A leucine set in a loop, its hydrophobic side chain flanked by a proline and a serine, is the landmark of this site on a NinX family phage protein from Paraburkholderia. The binder is an antibody Fv.

Target: MYVDELKGAWLDYWVGRAEGDSNLKMPLESAPDRKYSSDAALAKPIIDRQRIYIGSICDAELGNQSIACIGETDGRHLPLSADCFCLGDTDLEAAMRCYVYRTYGPDVA

Starting design: VH: EVQLVQSGAEVKKPGASVKVSCEASGYRFALYLINWVRQATGQGPEWMGWMTLSSGSTGYAQKFQGRVTLTGDTSISTAYMELSSLRSEDTAVYYCARAPKFVDGEQLNYFSLWGRGTLVTVSS VL: DIVMTQSPSILSASVGDRVTITCRASQTIDDRLAWYQQKPAEAPKLLIYKASNLQSGVPSRFSGSGSGTEFTLTISSLQPDDFGIYYCQQGELDSPNFGQGTKVEIK

Modelled complex:
């Protein structure tokens, strides 16, 4: 499962895995307990701790999307040499994909 | 680690074509451009064009339009530069170089990561 | 076609010197300028982007300034590792052309 394709419950699951959440279950048919990708109160501590930088893009191919990255930066610009940044329909989706990517790489089993 | 791995040196005769490869690993293709830049001995770098591995979109420098073709194969994460109708003045080191599509929300072209270069020698 | 012109072509300097290199664009490019360092037999290395932003991993003795048509790269205290050729480059997506280079060599 590619991190670029994680949405909703599956994204929340893998963020929960990265956070070490207890009693975490695959979201095959039930809603996830902690909705990291849609709940700012859950996502903000991760964003702050990991120093995730969030911006936006407008592109003819990619459309309007949020972009997030972790990397060495001056705090004002996206890192040109960053190895892990992600897109999302929302800031939280992009940020949480970026965290999962940093933790597990581009593909989660 | 992000890497751009280029194919080895080539020796060609005038009138031939050369195809240089650049294997691009460790990053998200949709967010970056692959550029091709050449440099003859004692000269400054010369930009040839860009492409996006994710979509196959390209942009070419005017001076190379019609002679250079940029292609890619996403299944093996590889970009290609083919230069046709080679002449002795095409002797140069050919670099692939990565640029983020966006800097502060603008589409700009700054070459933040470079391959090691591929020497192409054109001689009879 | 925007022409990027560097001065000087060659600059002789000693370790510890303050070094300034100038790049001029034939038309305004706002802040869309990068600086590169190239050592013999190596690819260029990005130092500065958008006129004044230091690339990650580049020593703080490097700085860039300018906008419009005139730009400078400054090395506050030249180190042995800083000898080489420096290039400016306009950052336009479809016309990212380079200046002719400035060689910084041991005096």
């Amino acid at each position: 499962m590619y991190v670029d394709e994680l949405k909703g419950a599956w994204l929340d699951y893998w963020v929960g895995r990265a956070e070490g959440d207890s009693n975490l279950k695959m979201p095959l048919e039930s809603a996830p307990d902690r909705k990291y990708s849609s709940d700012a109160a859950l996502a903000k501590p991760i964003i702050d701790r990991q120093r995730i930088y969030i911006g936006s893009i407008c592109d003819a191919e990619l459309g309007n999307q949020s972009i997030a990255c972790i990397g060495e930066t001056d705090g004002r610009h996206l890192p040109l040499s960053a190895d892990c940044f992600c897109l999302g329909d929302t800031d939280l989706e992009a940020a949480m994909r970026c965290y999962v990517y940093r933790t597990y790489g581009p593909d989660v089993a | 680690e992000v890497q751009l791995v280029q194919s080895g040196a080539e020796v060609k005769k005038p009138g031939a074509s050369v195809k240089v490869s650049c294997e691009a690993s460790g990053y998200r293709f949709a967010l970056y451009l692959i550029n091709w830049v050449r440099q003859a001995t004692g000269q400054g770098p010369e930009w040839m064009g860009w492409m996006t591995l994710s979509s196959g979109s390209t942009g070419y420098a005017q001076k190379f339009q019609g002679r250079v073709t940029l292609t890619g194969d996403t299944s093996i994460s590889t970009a290609y530069m083919e230069l046709s109708s080679l002449r002795s003045e095409d002797t140069a080191v050919y670099y692939c170089a990565r640029a983020p599509k966006f800097v502060d929300g603008e589409q700009l072209n700054y070459f933040s990561l470079w391959g090691r270069g591929t020497l192409v020698t054109v001689s009879s | 076609d925007i022409v990027m012109t560097q001065s000087p072509s060659i600059l002789s300097a000693s370790v510890g010197d303050r070094v300034t290199i100038t790049c001029r664009a034939s038309q305004t490019i706002d802040d869309r300028l990068a600086w590169y360092q190239q050592k013999p037999a190596e690819a260029p290395k990005l130092l500065i982007y958008k006129a004044s932003n230091l690339q990650s991993g580049v020593p703080s003795r490097f700085s860039g300034s300018g906008s419009g048509t005139e730009f400078t790269l400054t090395i506050s205290s030249l180190q042995p590792d800083d000898f080489g050729i420096y290039y400016c480059q306009q950052g336009e997506l479809d016309s990212p052309n380079f200046g002719q280079g400035t060689k910084v060599e041991i005096k």

All structures here are modeled, so every effect on binding is a prediction and not a measurement. Binder residues carry HC (heavy chain) or LC (light chain), and unprefixed residues belong to the target. Numbering is sequential along each chain. Each round mutates the current lead, initially the starting design.

## Round 1

What does HC R28K do in CDR-H1?

Result: Predicted affinity increases, making this the current lead. The starting design cannot be placed reliably, whereas HC K28 forms a salt bridge with target D4, rests against Y101 and hydrogen-bonds to the F85 backbone. Both side chains are positive, so lysine's slimmer tip may simply fit better.

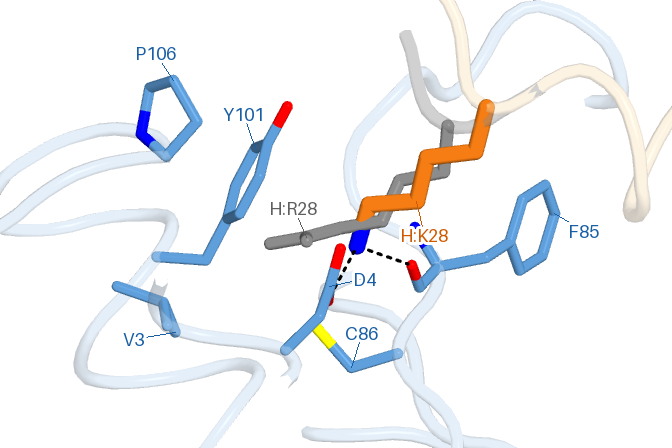
HC R28K, with the old side chain gray, the new one orange and target residues including D4, F85 and Y101 blue. Throughout, dashed lines are the polar contacts of just the one model drawn; the text counts only contacts that most of the models share.

## Round 2

How does HC L31D/S55N fare, spanning CDR-H1 and CDR-H2?

Result: It ranks far worse and is dropped. In the lead, HC L31 lies against target F85 and L87, and HC S55 hydrogen-bonds to E61. The variant has no dependable pose; placing a charge against that hydrophobic patch is one plausible cost.

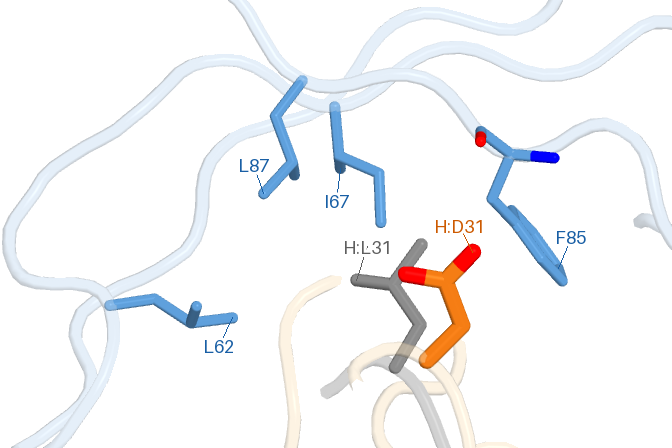
HC L31D laid onto the earlier design's pose, near target F85 and L87.

## Round 3

What follows from HC D104G/Q107E in CDR-H3 with LC S56P in CDR-L2?

Result: Predicted affinity is lower, so the lead stays. Beforehand, HC D104 hydrogen-bonds to target H77 and HC Q107 to D59, while LC S56 grazes S81. The new placement is uncertain, though a glutamate beside D59 could be repelled.

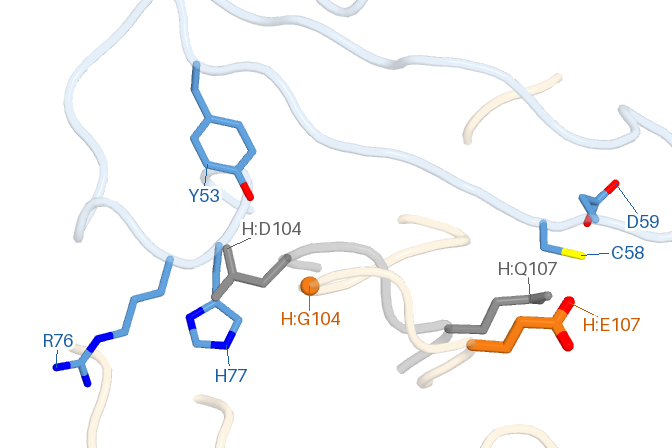
HC D104G/Q107E with target D59 and H77.

## Round 4

How do the larger side chains of HC S55E/D104Y affect binding?

Result: They are predicted to weaken binding and are not kept. The original residues hydrogen-bond to target E61 and H77, respectively. With no trustworthy new pose, repulsion from E61 and crowding near H77 remain guesses.

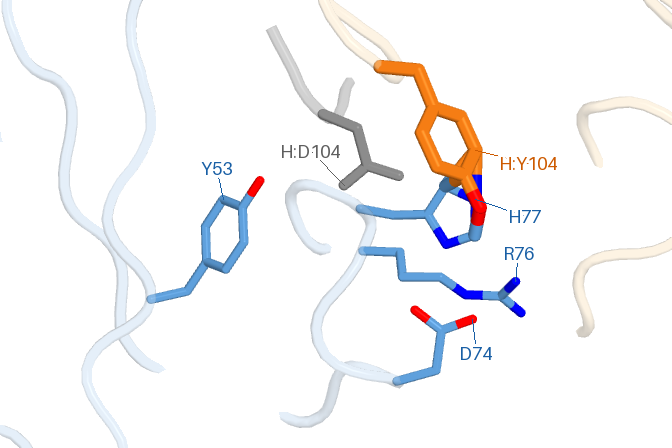
HC D104Y with target Y53, R76 and H77.

## Round 5

What happens when HC S54T/D104R joins the framework mutation LC Y49D?

Result: The variant ranks worse and is discarded. In the lead, HC S54 hydrogen-bonds to target E61, HC D104 to H77, and LC Y49 to the L78 backbone while also touching L80. Aspartate probably suits that leucine poorly, but the variant's contacts are unresolved.

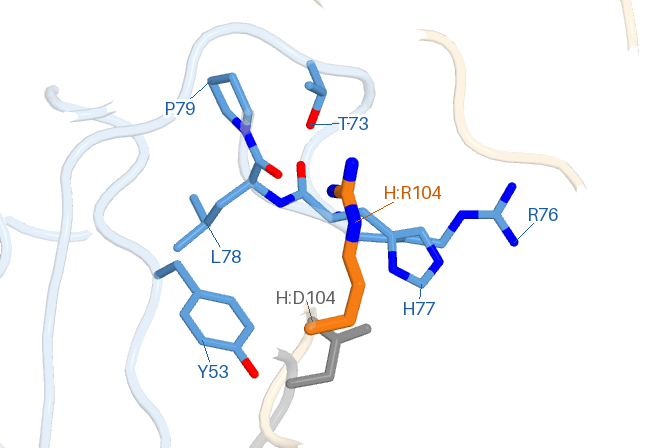
HC D104R laid onto the earlier design's pose, near target R76 and H77.

## Round 6

What does HC S112D do alone in CDR-H3?

Result: Predicted affinity is about unchanged, and the lead stands. Aspartate keeps serine's contact with target L80, and both it and LC Q55 gain hydrogen bonds to S81. These may only repay the cost of displacing water.

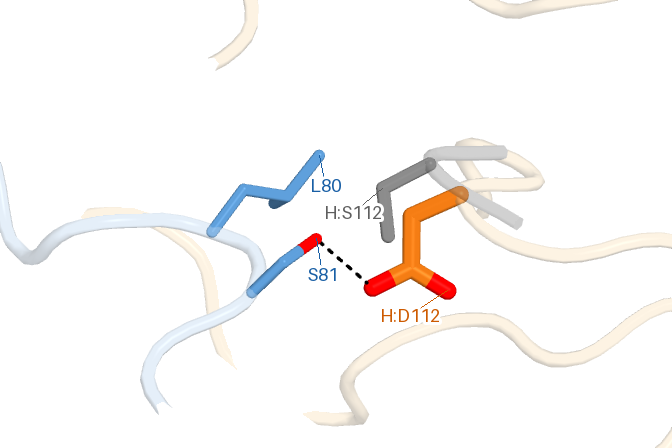
HC S112D with target L80 and S81.

## Round 7

How does HC L31G/V103G compare, with glycines in CDR-H1 and CDR-H3?

Result: Predicted affinity decreases, and neither is retained. Glycine removes the side chains that meet target F85 and L87 (HC L31) and L80 (HC V103). Lost hydrophobic contact or looser loops could explain why no clear pose emerges.

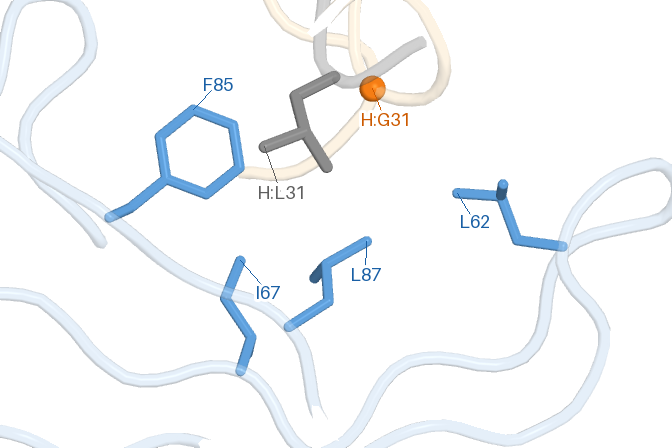
HC L31G with target F85 and L87.

## Round 8

What is the effect of HC A30T/K101L in those same loops?

Result: Predicted affinity is far lower, leaving the lead in place. There, HC A30 touches target L62, and HC K101 forms salt bridges with D59 and E61. Leucine cannot pair with these acids, but the variant docks ambiguously and threonine may share the blame.

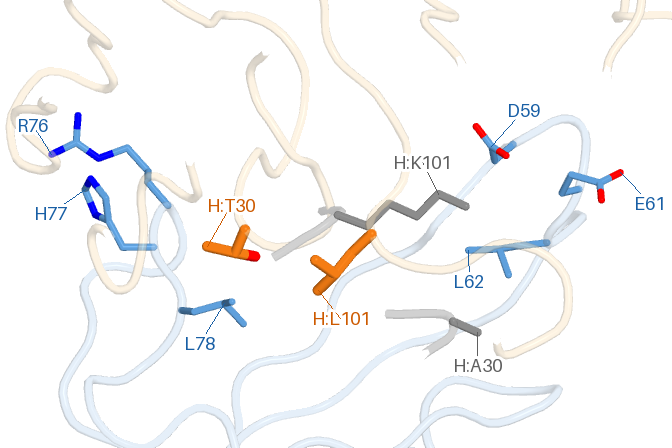
HC A30T/K101L with target D59, E61 and L62.

## Round 9

Where does HC Y32L/S54P with LC Y49I rank?

Result: It ranks worse and is set aside. In the lead, HC Y32 touches target F85 and bonds to the A82 backbone, HC S54 bonds to E61, and LC Y49 engages L80 and the L78 backbone. None of the new side chains can hydrogen-bond, which may contribute to the unsettled pose.

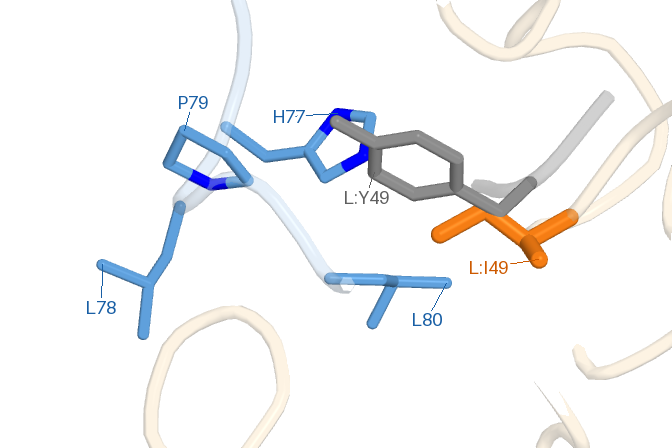
LC Y49I with target L78 and L80.

## Round 10

What comes of HC G105S/S112P within CDR-H3?

Result: The pair is predicted to strengthen binding and becomes the current lead. HC S105 hydrogen-bonds to the backbone of target S56, which glycine only brushed, and HC P112 maintains contact with L80. LC Q55 gains a bond to S81 as HC S55 loses its bond to E61. Either mutation might help by stiffening the loop.

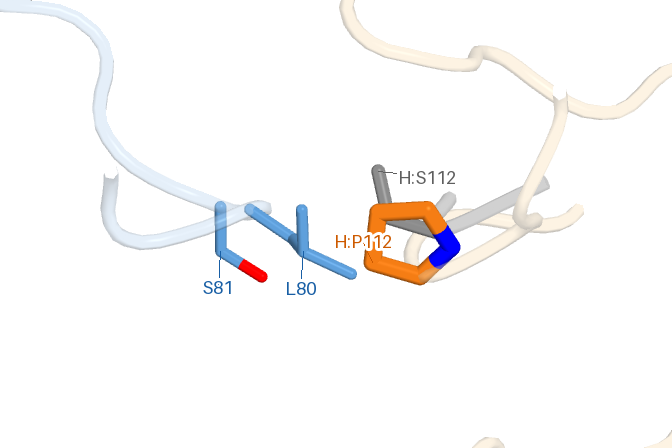
HC S112P with target L80 and S81.

## Round 11

How does HC F102Y in CDR-H3 fare with LC N53I in CDR-L2?

Result: It ranks about the same and is not adopted. HC Y102 preserves the ring's contacts with target I57 and D59 and adds a hydrogen bond to D59. LC I53 meets H77 as asparagine did. LC S56 loses a hydrogen bond to E72, possibly offsetting any gain.

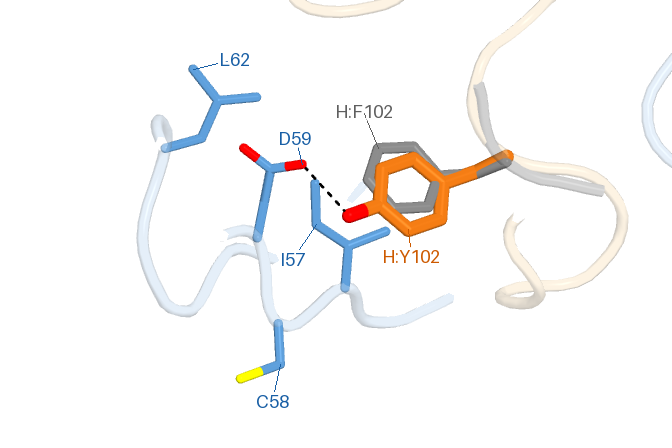
HC F102Y with target I57 and D59.

## Round 12

What does LC Y49R do by itself?

Result: Predicted affinity decreases, so tyrosine stays. Arginine still touches target L80 and adds a hydrogen bond to the L78 backbone, while LC Q55 loses its bond to S81. A flexible, charged chain probably covers this leucine-rich loop less well than a ring.

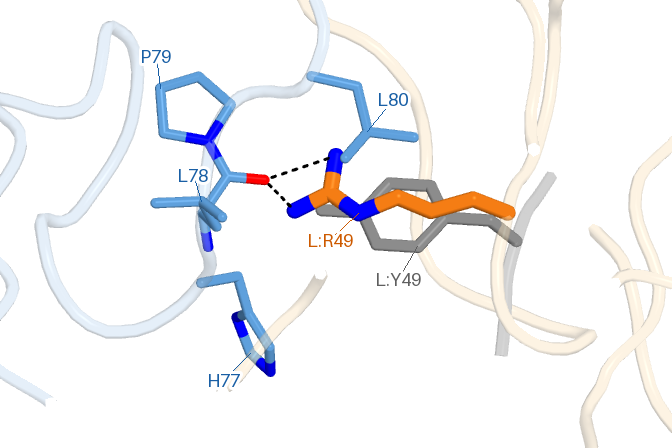
LC Y49R with target L78 and L80.

## Round 13

How does HC S54K/K101R behave beside the target's acidic pair?

Result: It is predicted to weaken binding, and the lead holds. HC R101 preserves the salt bridge with target D59. HC K54 merely skims E61, where serine made a hydrogen bond, although HC S55 regains its own. The two mutations' effects cannot be separated here.

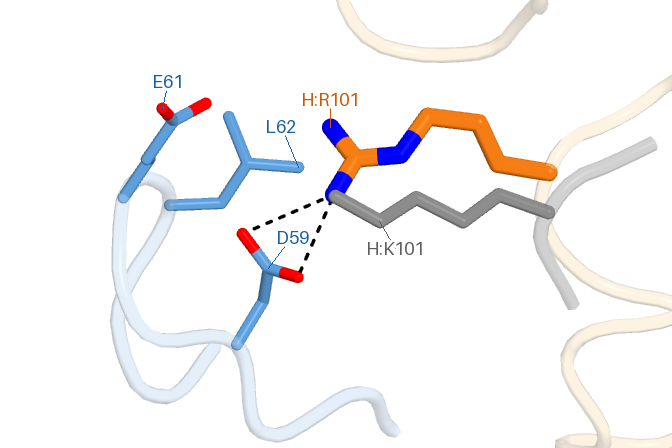
HC K101R with target D59 and E61.

## Round 14

What happens with HC V103A/P112S in CDR-H3?

Result: This ranks far worse and is dropped. Both original residues press against target L80, and the variant has no convincing placement. Less hydrophobic cover and a more mobile backbone are possible causes.

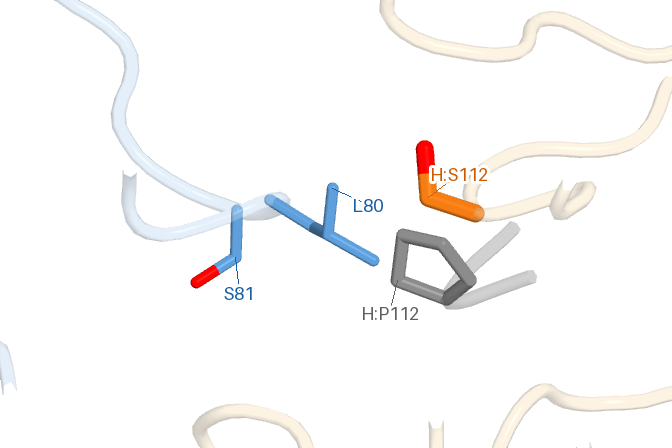
HC P112S with target L80 and S81.

## Round 15

How does LC Y49W/N53I compare?

Result: Predicted affinity is far higher, giving a new lead. Where tyrosine touched target L80, LC W49 spans H77, L78 and L80, and LC I53 keeps the H77 contact. HC V2 and HC Y32 gain hydrogen bonds with D83. The broader ring plausibly covers more of the loop, though neither mutation is tested alone.

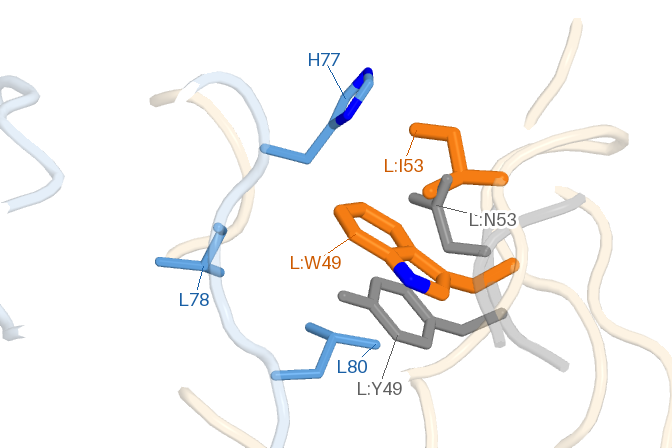
LC Y49W/N53I with target H77, L78 and L80.

## Round 16

What does HC S54K do on its own?

Result: Predicted affinity is lower, so serine remains. Its light touch on target E61 gives way to no lasting contact, so a nearby opposite charge does not guarantee a salt bridge. HC V2 and HC Y32 lose their hydrogen bonds with D83, although HC D104 gains one to H77.

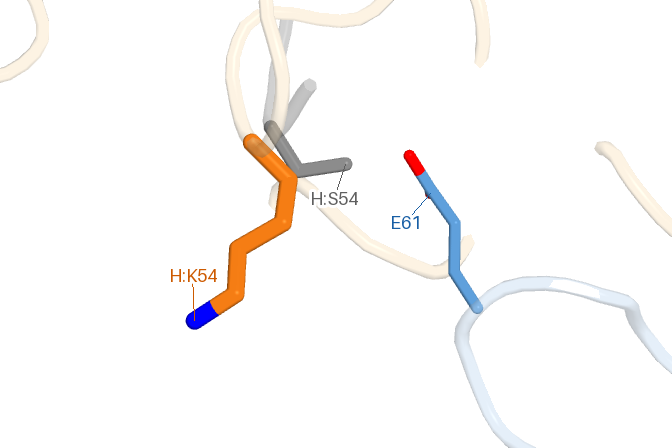
HC S54K with target E61.

## Round 17

What follows from HC R98I/D104S in CDR-H3?

Result: It is predicted to weaken binding greatly and is not kept. HC R98 forms a salt bridge with target D83 and bonds to the A82 backbone; isoleucine does neither. HC S104 trades aspartate's hydrogen bond to Y53 for contact with H77. HC V2 and HC Y32 also lose contacts with D83, suggesting that this edge loosens.

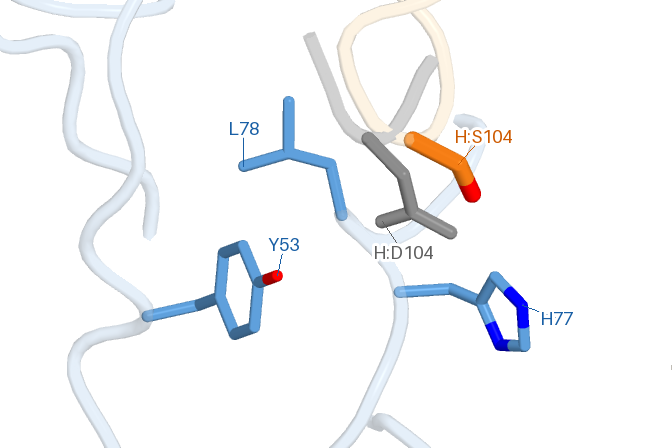
HC D104S with target Y53 and H77.

## Round 18

Where does HC T52S/P100F/P112D rank, spanning CDR-H2 and CDR-H3?

Result: It ranks better and takes the lead. HC F100 meets target L78, L80 and F85 as proline did, perhaps filling the space more fully. HC S52 still only grazes E61, and HC D112 keeps L80 but releases S81. HC Y32 gains a bond to the L80 backbone and LC K50 reaches H77, while HC V2 leaves D83 and HC K28 packs less against D4. No single mutation can be credited.

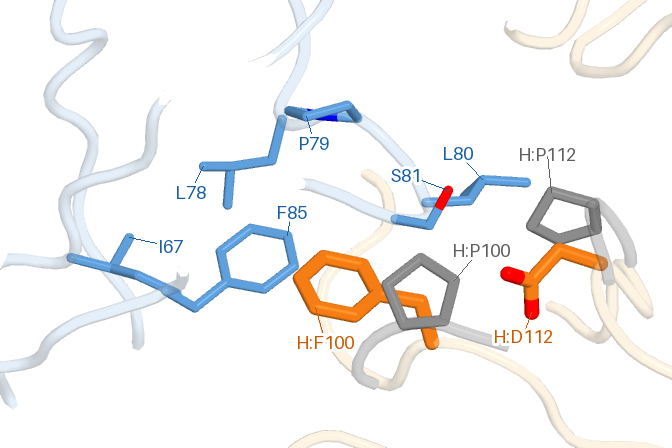
HC P100F/P112D with target L78, L80 and F85.

## The final design

The round 18 design is best overall and ranks far better than the start, with a confidently modeled interface. It carries HC R28K/T52S/P100F/G105S/S112D and LC Y49W/N53I.

Final sequence: VH: EVQLVQSGAEVKKPGASVKVSCEASGYKFALYLINWVRQATGQGPEWMGWMSLSSGSTGYAQKFQGRVTLTGDTSISTAYMELSSLRSEDTAVYYCARAFKFVDSEQLNYFDLWGRGTLVTVSS VL: DIVMTQSPSILSASVGDRVTITCRASQTIDDRLAWYQQKPAEAPKLLIWKASILQSGVPSRFSGSGSGTEFTLTISSLQPDDFGIYYCQQGELDSPNFGQGTKVEIK

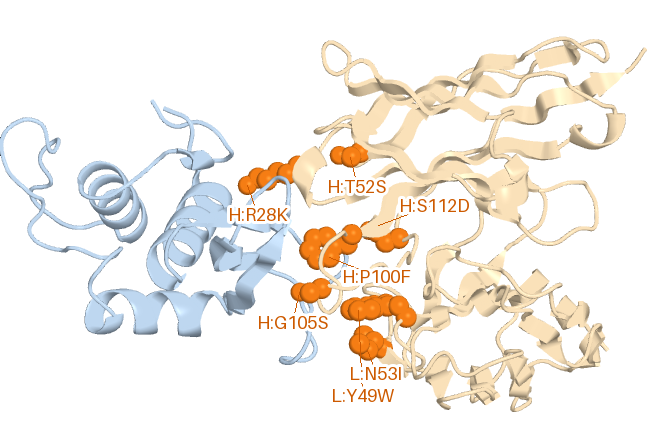
The final complex, with the target pale blue, the binder pale orange and side chains that differ from the start as orange spheres.

The predictions favor hydrophobic, especially aromatic, cover over target H77, L78, L80 and F85, supplied by LC W49, LC I53, HC F100 and HC L31. Another ring, HC F102, covers I57 and L62. They also favor well-placed lysines, HC K28 at D4 and HC K101 at D59 and E61, with a small, polar HC S54 beside E61. Keeping HC Y32, HC R98 and HC V103 looks prudent, though that evidence comes from combined mutations.

They disfavor charge at LC position 49, lysine at HC position 54 and, less certainly, aspartate or glycine at HC position 31. An added hydrogen bond alone does not reliably raise predicted affinity.